User: What is the target, and where does the binder sit on it?

Advisor: It is a DUF4325 domain-containing protein from Bacteroidota, possibly just one domain of it. The site combines a loop carrying leucine and isoleucine with helical surface bearing both nonpolar and charged side chains.

User: Here is the target: MSVINITDITHSKRAISAADGEVLFDKIKSHIDKKEKVVLDFSGIELTITAFLNSSIGKLYSLYSSDEIKEHLDIKNLPNEEISLLKLVIDRAKQRFTKEYPSDLDSIDIVNED

And the starting binder, a nanobody: QVQLQESGGGLVQAGGSLRLSCVASGRSVSDYINVWFRQAPGKERKFVAAIDGGKTTYAESVKGRFTISRDNAKNTVHLQMNSLKPEDTAVYYCHSAEYLSSNDYWGKGTQVTVSS

Computed backbone of the complex, before any changes:
Amino acid sequence: MSVINITDITHSKRAISAADGEVLFDKIKSHIDKKEKVVLDFSGIELTITAFLNSSIGKLYSLYSSDEIKEHLDIKNLPNEEISLLKLVIDRAKQRFTKEYPSDLDSIDIVNED
Amino acid sequence: QVQLQESGGGLVQAGGSLRLSCVASGRSVSDYINVWFRQAPGKERKFVAAIDGGKTTYAESVKGRFTISRDNAKNTVHLQMNSLKPEDTAVYYCHSAEYLSSNDYWGKGTQVTVSS
Repeated sequence: MSVINITDITHSKRAISAADGEVLFDKIKSHIDKKEKVVLDFSGIELTITAFLNSSIGKLYSLYSSDEIKEHLDIKNLPNEEISLLKLVIDRAKQRFTKEYPSDLDSIDIVNED
Repeated sequence: QVQLQESGGGLVQAGGSLRLSCVASGRSVSDYINVWFRQAPGKERKFVAAIDGGKTTYAESVKGRFTISRDNAKNTVHLQMNSLKPEDTAVYYCHSAEYLSSNDYWGKGTQVTVSS
């Protein structure tokens, strides 16, 4: 199991750039292709927007099934305010790429530890 | 080119209500994920509410008090803010994102000030 610190990619408390999102996407893709579990750690991120989330996580649904992503990808320490935005991005990606209806049962595990 | 223009901000006493509007030009609001963010003094922008199709979602801090809606005929997104608190004081930004591209659009922001 590998951990990716988002701040190591963004060098900022803001995860807002599609270019940074594409760097993250490539790292996640490398792990999923190897059947390795990867955890995205959003510690230190104070703002994210759809440009970053879609280019990094939403785009995964163009290459992998929802089950493959759920099995290999976990997310930690996303600010509570931003969790709803990520869920919306994931739901839209599923509709576009996989023809699946969005549901709580198909969501990536998002874990904020106290 | 997509341009977003917010309106409806102002000074209101705690417990009061305001309705923000965001008028889009260039493309239909139905083609985007439409989001409100807010930025309190000295803090980073924070998510408030989003609407995508018929689906709405809210930050926990505003749930039950704020309602996001869309008027496709006027190409406008609204944020109805009720039971306002001093901690809701911020610049409110309208944001539109294309799902399939890296294009994001921001308004200039509208000031909301809630006095006690």

With residues numbered sequentially along each chain, how do the two meet?

Advisor: The binder's framework residues F37, E44 and W106 lie along the target's E46 to I49 loop, and its F47 rests on the target's E81 and L85. CDR2 and CDR3 reach the target's helical stretch from S84 to R96. All structures and outcomes here are computed predictions about the interface, with nothing measured.

User: The baseline is the best design so far, and replacements are always in the binder. A50 in CDR2 grazes the target's L88. Would A50V likely compromise the binder's hold?

Advisor: Yes, likely by a lot. No reliable pose emerges, perhaps because a branched side chain needs more room than this spot offers.

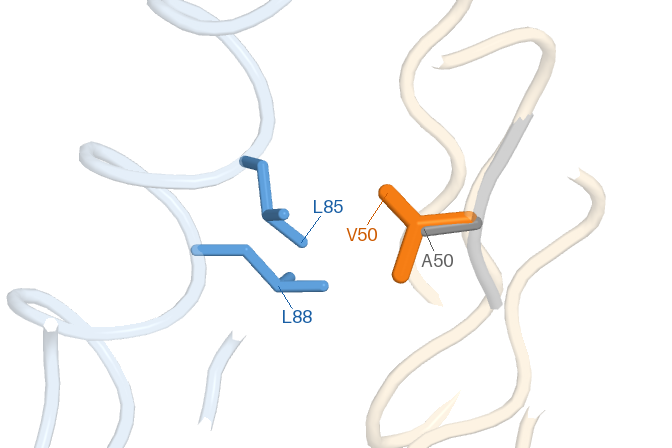
A50V overlaid on the earlier pose near the target's L85 and L88, with the old side chain gray, the new one orange and target residues blue. Throughout, dashed lines are the polar contacts of just the one model drawn; the text counts only contacts that most of the models share.

User: D52 in CDR2 lies against the target's L88 and forms a salt bridge with its R92. Is the D52W variant going to bind worse?

Advisor: Yes, much worse in the prediction, with no dependable pose. Tryptophan removes the charge that pairs with the target's R92 and adds bulk, and either could be responsible.

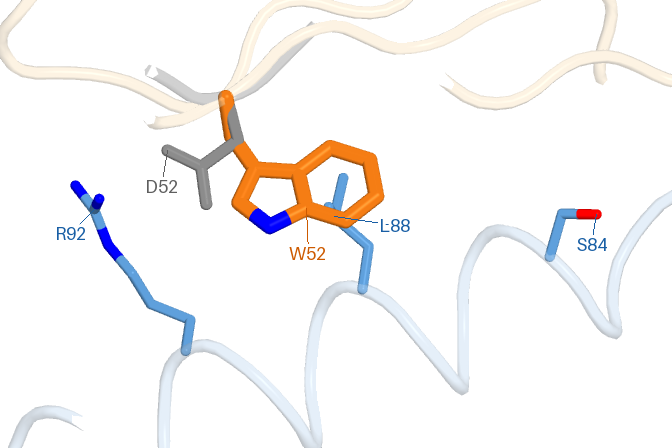
D52W overlaid on the earlier pose, with the target's S84, L88 and R92.

User: In CDR1, D31 has no lasting contact and V35 just brushes the target's L85. Is D31E/V35Y an upgrade?

Advisor: No, a large predicted downgrade, and the binder's placement becomes uncertain. Tyrosine may crowd the interface, but the two replacements cannot be judged separately.

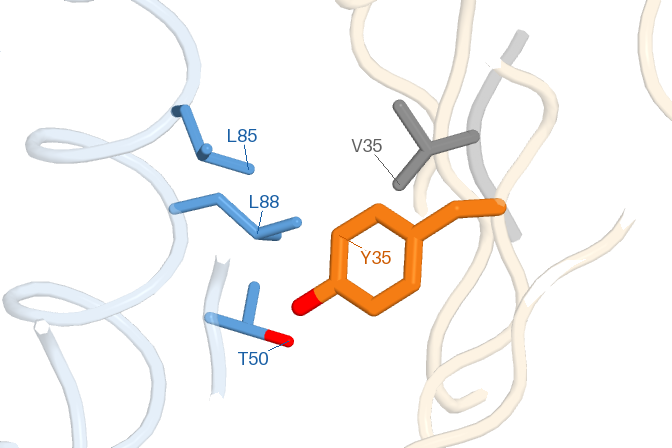
V35Y with the target's T50, L85 and L88.

User: S102 in CDR3 lightly touches the target's A18 and A51. Does S102V impair binding?

Advisor: Yes, predicted binding is severely impaired, with no convincing pose. Such faint contacts do not explain the loss, though serine may help the loop keep its shape.

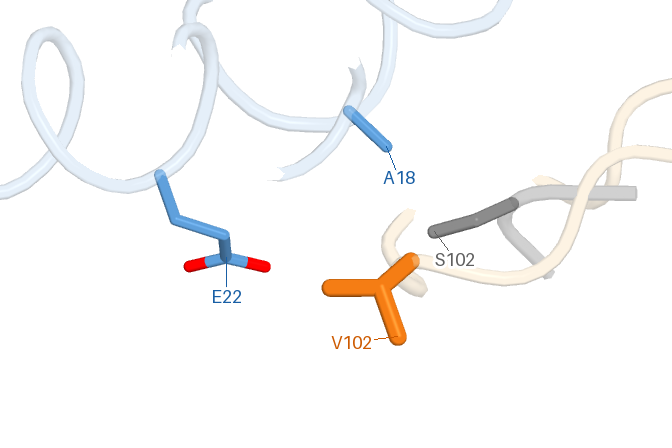
S102V with the target's A18 and E22.

User: D104 in CDR3 rests on the target's A51. How does D104Y change affinity?

Advisor: It probably raises it greatly. Tyrosine covers the target's I49 as well as A51, and a ring plausibly suits this nonpolar patch better than a carboxylate does. Elsewhere, the binder's H95 reaches the target's I49, its K46 meets E81, and its F47 gains a backbone hydrogen bond to E82. This variant becomes the baseline.

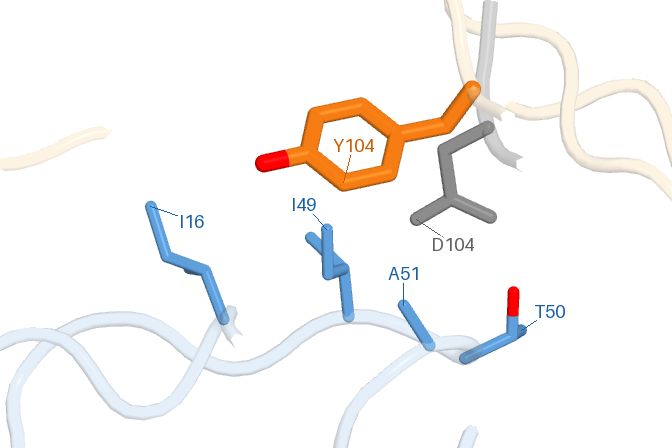
D104Y with the target's I16, I49, T50 and A51.

User: K55 in CDR2 forms a salt bridge with the target's D91 and touches its L105. Would K55L likely compromise the hold?

Advisor: Unlikely; the hold would probably tighten. Leucine gives up the salt bridge and settles against the target's L88. Nonpolar contact may be worth more here than an ion pair, especially one that brings positive charge toward the target's R92. K55L joins the baseline.

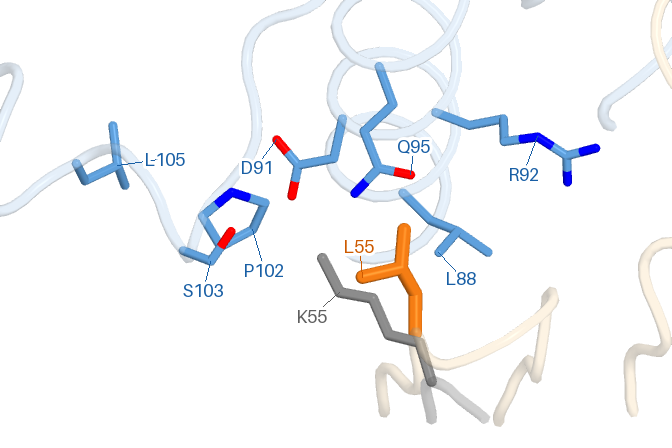
K55L with the target's L88, D91, R92 and L105.

User: L55 now sits on the target's L88, while L100 in CDR3 skims its R96. Is the L55R/L100F variant going to bind worse?

Advisor: Yes, it is predicted to bind far worse. The new arginine pairs with the target's D91 and hydrogen bonds to Q95, but lies near the like-charged R92. Phenylalanine leans on the target's R96, while the binder's Y99 loses that contact and its K46 leaves E81. Charge repulsion would fit the lysine result, though either replacement could be at fault.

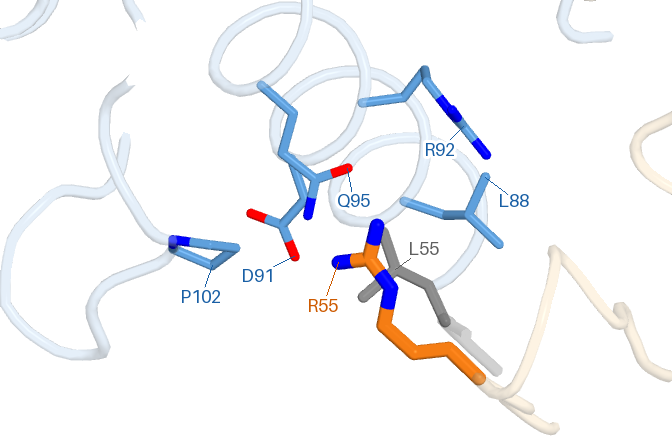
L55R with the target's L88, D91, R92 and Q95.

User: D52 still touches the target's L88 and pairs with R92, and S102 grazes its A18. Is D52Y/S102T an upgrade?

Advisor: No, a steep predicted downgrade, without a trustworthy pose. Both positions have already fared badly when changed alone, so either may account for it.

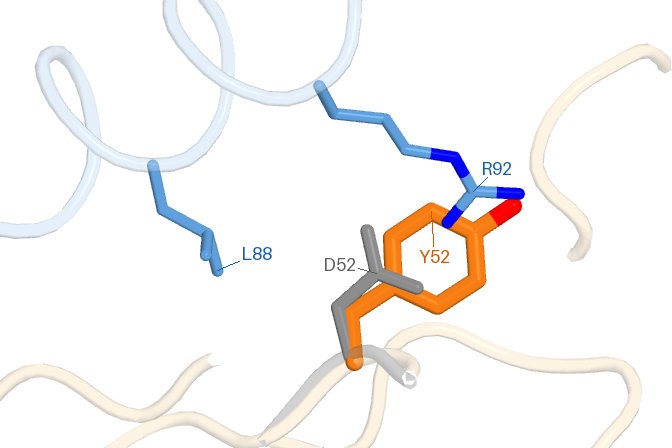
D52Y overlaid on the earlier pose, with the target's L88 and R92.

User: Y58 in CDR2 makes a backbone hydrogen bond to the target's S84, and Y99 in CDR3 lies against its R92 and R96. Does Y58T/Y99F impair binding?

Advisor: No, predicted binding is left about intact. Threonine keeps the backbone bond, and phenylalanine contacts both arginines plus the target's N54. Neither tyrosine hydroxyl seems essential. The baseline stays as it is.

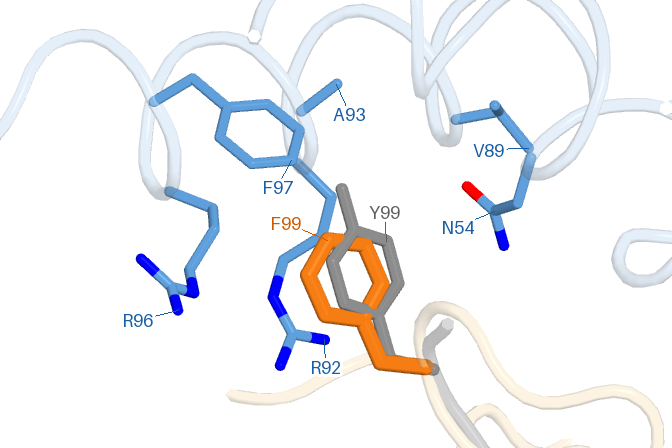
Y99F with the target's N54, R92 and R96.

User: A50 sits at the fringe of the target's L85 and L88, and Y99 is on its R92 and R96. How does A50L/Y99T change affinity?

Advisor: It probably lowers it sharply, and no clear pose is found. Enlarging the binder's A50 may cause crowding, as suspected with valine, but losing the ring at 99 could matter too.

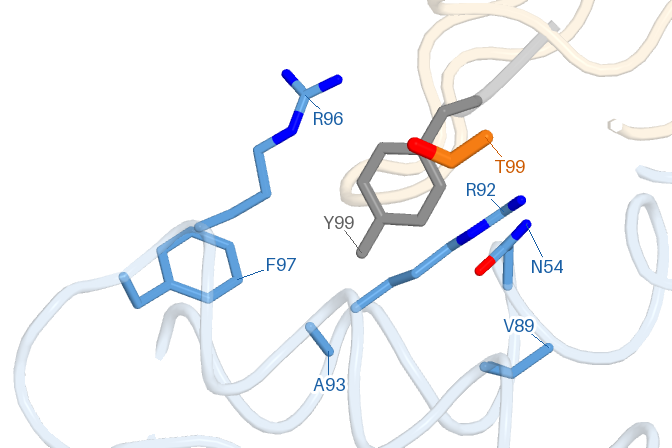
Y99T with the target's N54, R92 and R96.

User: A59 in CDR2 contacts the target's E81, and H95 in CDR3 contacts its I49. Would A59H/H95I likely compromise the hold?

Advisor: Yes, likely severely, leaving the binder without a settled position. Histidine may be too large at 59, or isoleucine may fit poorly at 95; the pair does not tell us which.

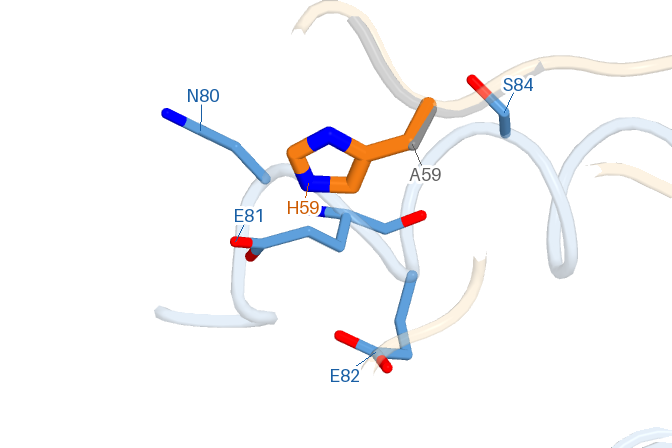
A59H overlaid on the earlier pose, with the target's N80, E81, E82 and S84.

User: Y104 covers the target's I49 and A51. Is the Y104D variant going to bind worse?

Advisor: Yes, worse as modelled. The restored aspartate hardly reaches the target's I49, which supports the idea that the ring helps by covering this patch.

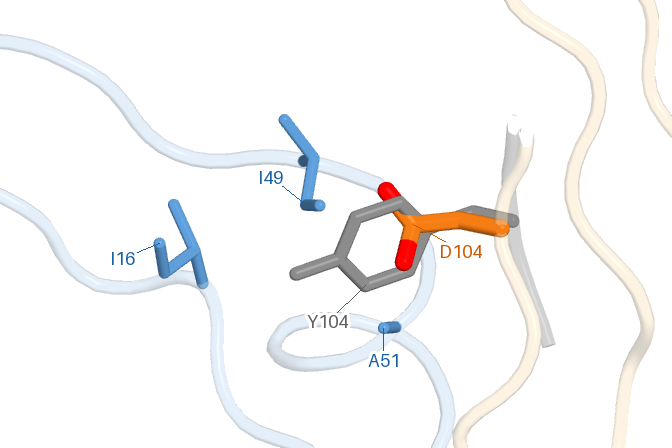
Y104D with the target's I16, I49 and A51.

User: On the present baseline, with D52 against the target's L88 and paired with R92, is D52W an upgrade?

Advisor: No, a predicted downgrade. This time there is a pose, with tryptophan on the target's L88, V89 and R92. The salt bridge is gone, however, along with the contacts that the binder's K46, F47 and H95 gained with D104Y. The added nonpolar contact apparently cannot make up for these losses.

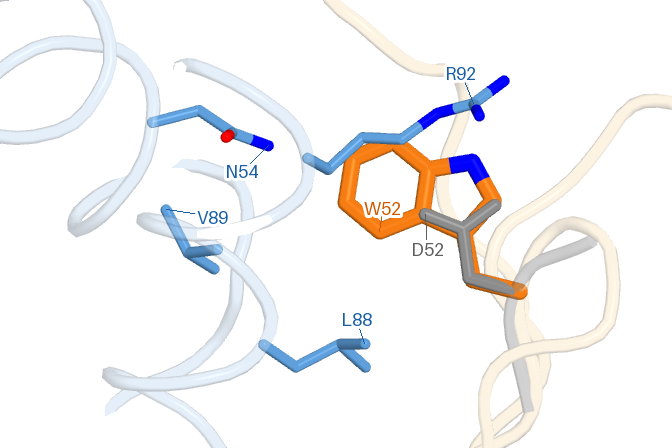
D52W with the target's L88, V89 and R92.

User: D52Q changes that same partner of the target's L88 and R92 to an amide. Does it impair binding?

Advisor: Yes, predicted binding is heavily impaired. Glutamine touches both residues but forms no salt bridge, and the binder's K46 and F47 lose contact with the target's E81. Since a modest polar side chain also fares badly, the missing charge looks like a better common explanation than bulk.

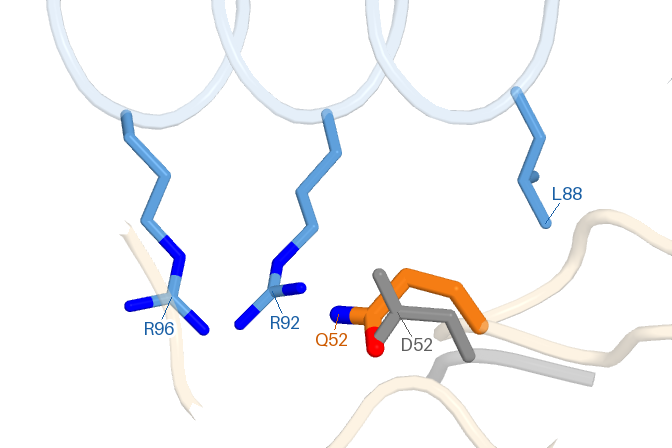
D52Q with the target's L88, R92 and R96.

User: T57 in CDR2 rests on the target's S84 and L88, and Y104 on its I49 and A51. How does T57S/Y104D change affinity?

Advisor: It probably lowers it. Serine keeps both contacts and adds a hydrogen bond to the backbone of the target's S84, while aspartate only skims I49. Y104D alone gives a similar decline, so serine shows no clear effect of its own.

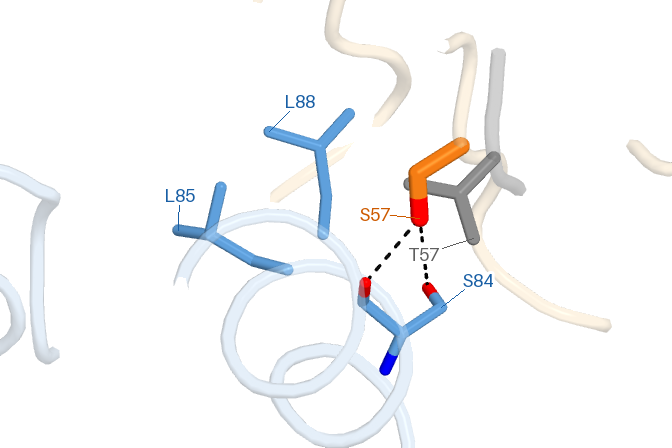
T57S with the target's S84, L85 and L88.

User: Y99 lies against the target's R92 and R96. Would Y99W likely compromise the hold?

Advisor: Unlikely; the hold probably stays about the same. Tryptophan keeps the target's R92 and trades R96 for N54, which may be an even exchange. The baseline keeps tyrosine.

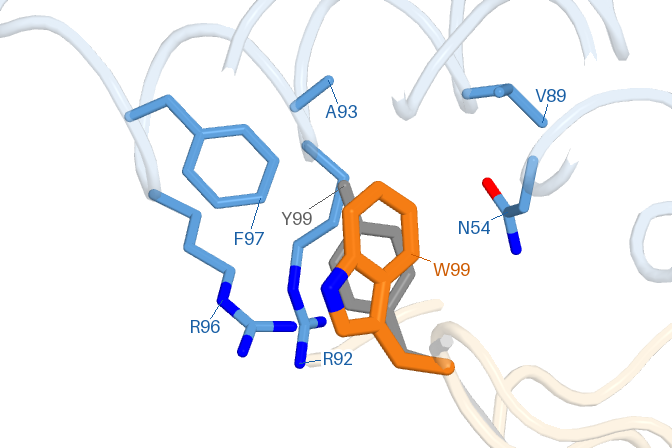
Y99W with the target's N54, R92 and R96.

User: Y99 contacts those two arginines, and L100 just brushes the target's R96. Is the Y99W/L100E variant going to bind worse?

Advisor: No, it is predicted to bind better. Glutamate forms salt bridges with the target's R92 and R96, and tryptophan spreads over T50, N54, L88, V89 and R92. The binder's D52 loses its salt bridge, and both D52 and L55 leave the target's L88. Since Y99W alone is neutral, glutamate appears to make the difference, at least alongside tryptophan, perhaps by taking over as the partner of R92. Both replacements enter the baseline.

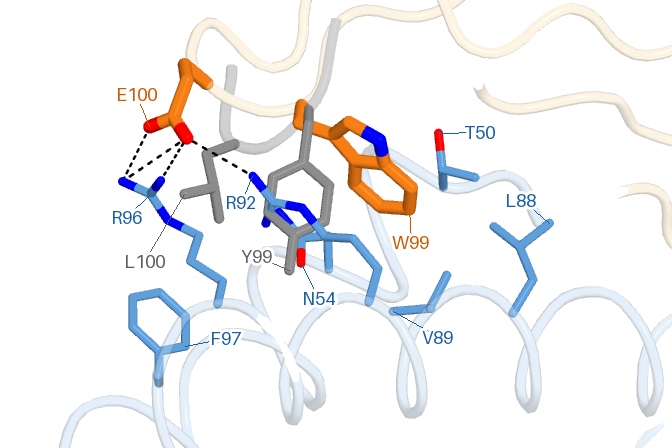
Y99W/L100E with the target's T50, N54, L88, V89, R92 and R96.

User: A59 now only grazes the target's E81 and S84. Is A59T an upgrade?

Advisor: No, more of a predicted sidegrade. Threonine brushes the same residues and the target's N80, probably too lightly to matter. The baseline keeps alanine.

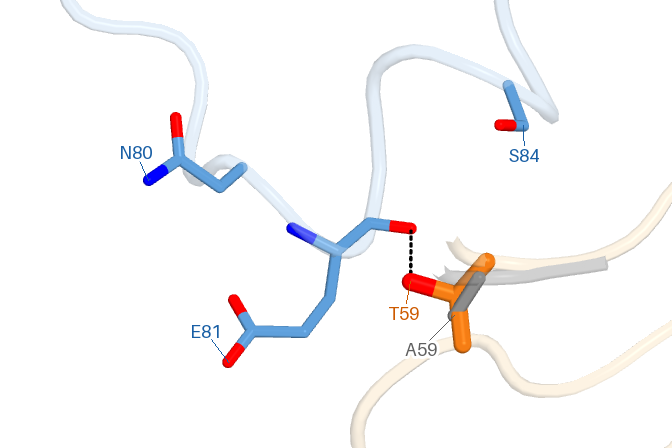
A59T with the target's N80, E81 and S84.

User: Which design comes out best overall?

Advisor: The K55L/Y99W/L100E/D104Y variant, which is predicted to bind far better than the start and has a confidently modelled interface.

Its sequence is: QVQLQESGGGLVQAGGSLRLSCVASGRSVSDYINVWFRQAPGKERKFVAAIDGGLTTYAESVKGRFTISRDNAKNTVHLQMNSLKPEDTAVYYCHSAEWESSNYYWGKGTQVTVSS

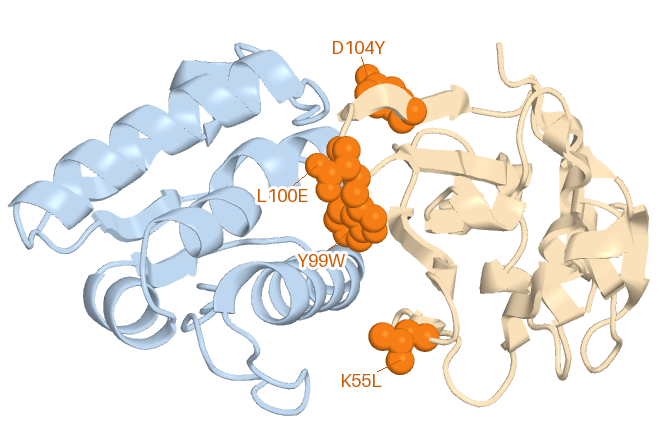
The final complex, with the target pale blue, the binder pale orange and the side chains that differ from the start as orange spheres.

User: What does this target want from a binder?

Advisor: The predictions favor covering the target's I49 and A51 with an aromatic side chain at binder position 104, while the binder's F37, H95 and W106 also gather around I49. The framework supplies further contacts: E44 pairs with the target's R14, and F47 lies along its E81 to L85 stretch.

They also favor negative charge facing the target's R92 and R96, supplied first by D52 to R92 and finally by E100 to both. Next door, position 99 accepts each of the three aromatic residues tried, with tryptophan reaching the target's L88 and V89 in the final design. Leucine is preferred to lysine at 55, although its contact with L88 does not persist.

The predictions argue against enlarging the binder's A50, putting β-branched residues at 102, restoring aspartate at 104 or positive charge at 55, and removing D52 while it is the only acidic partner of the target's R92.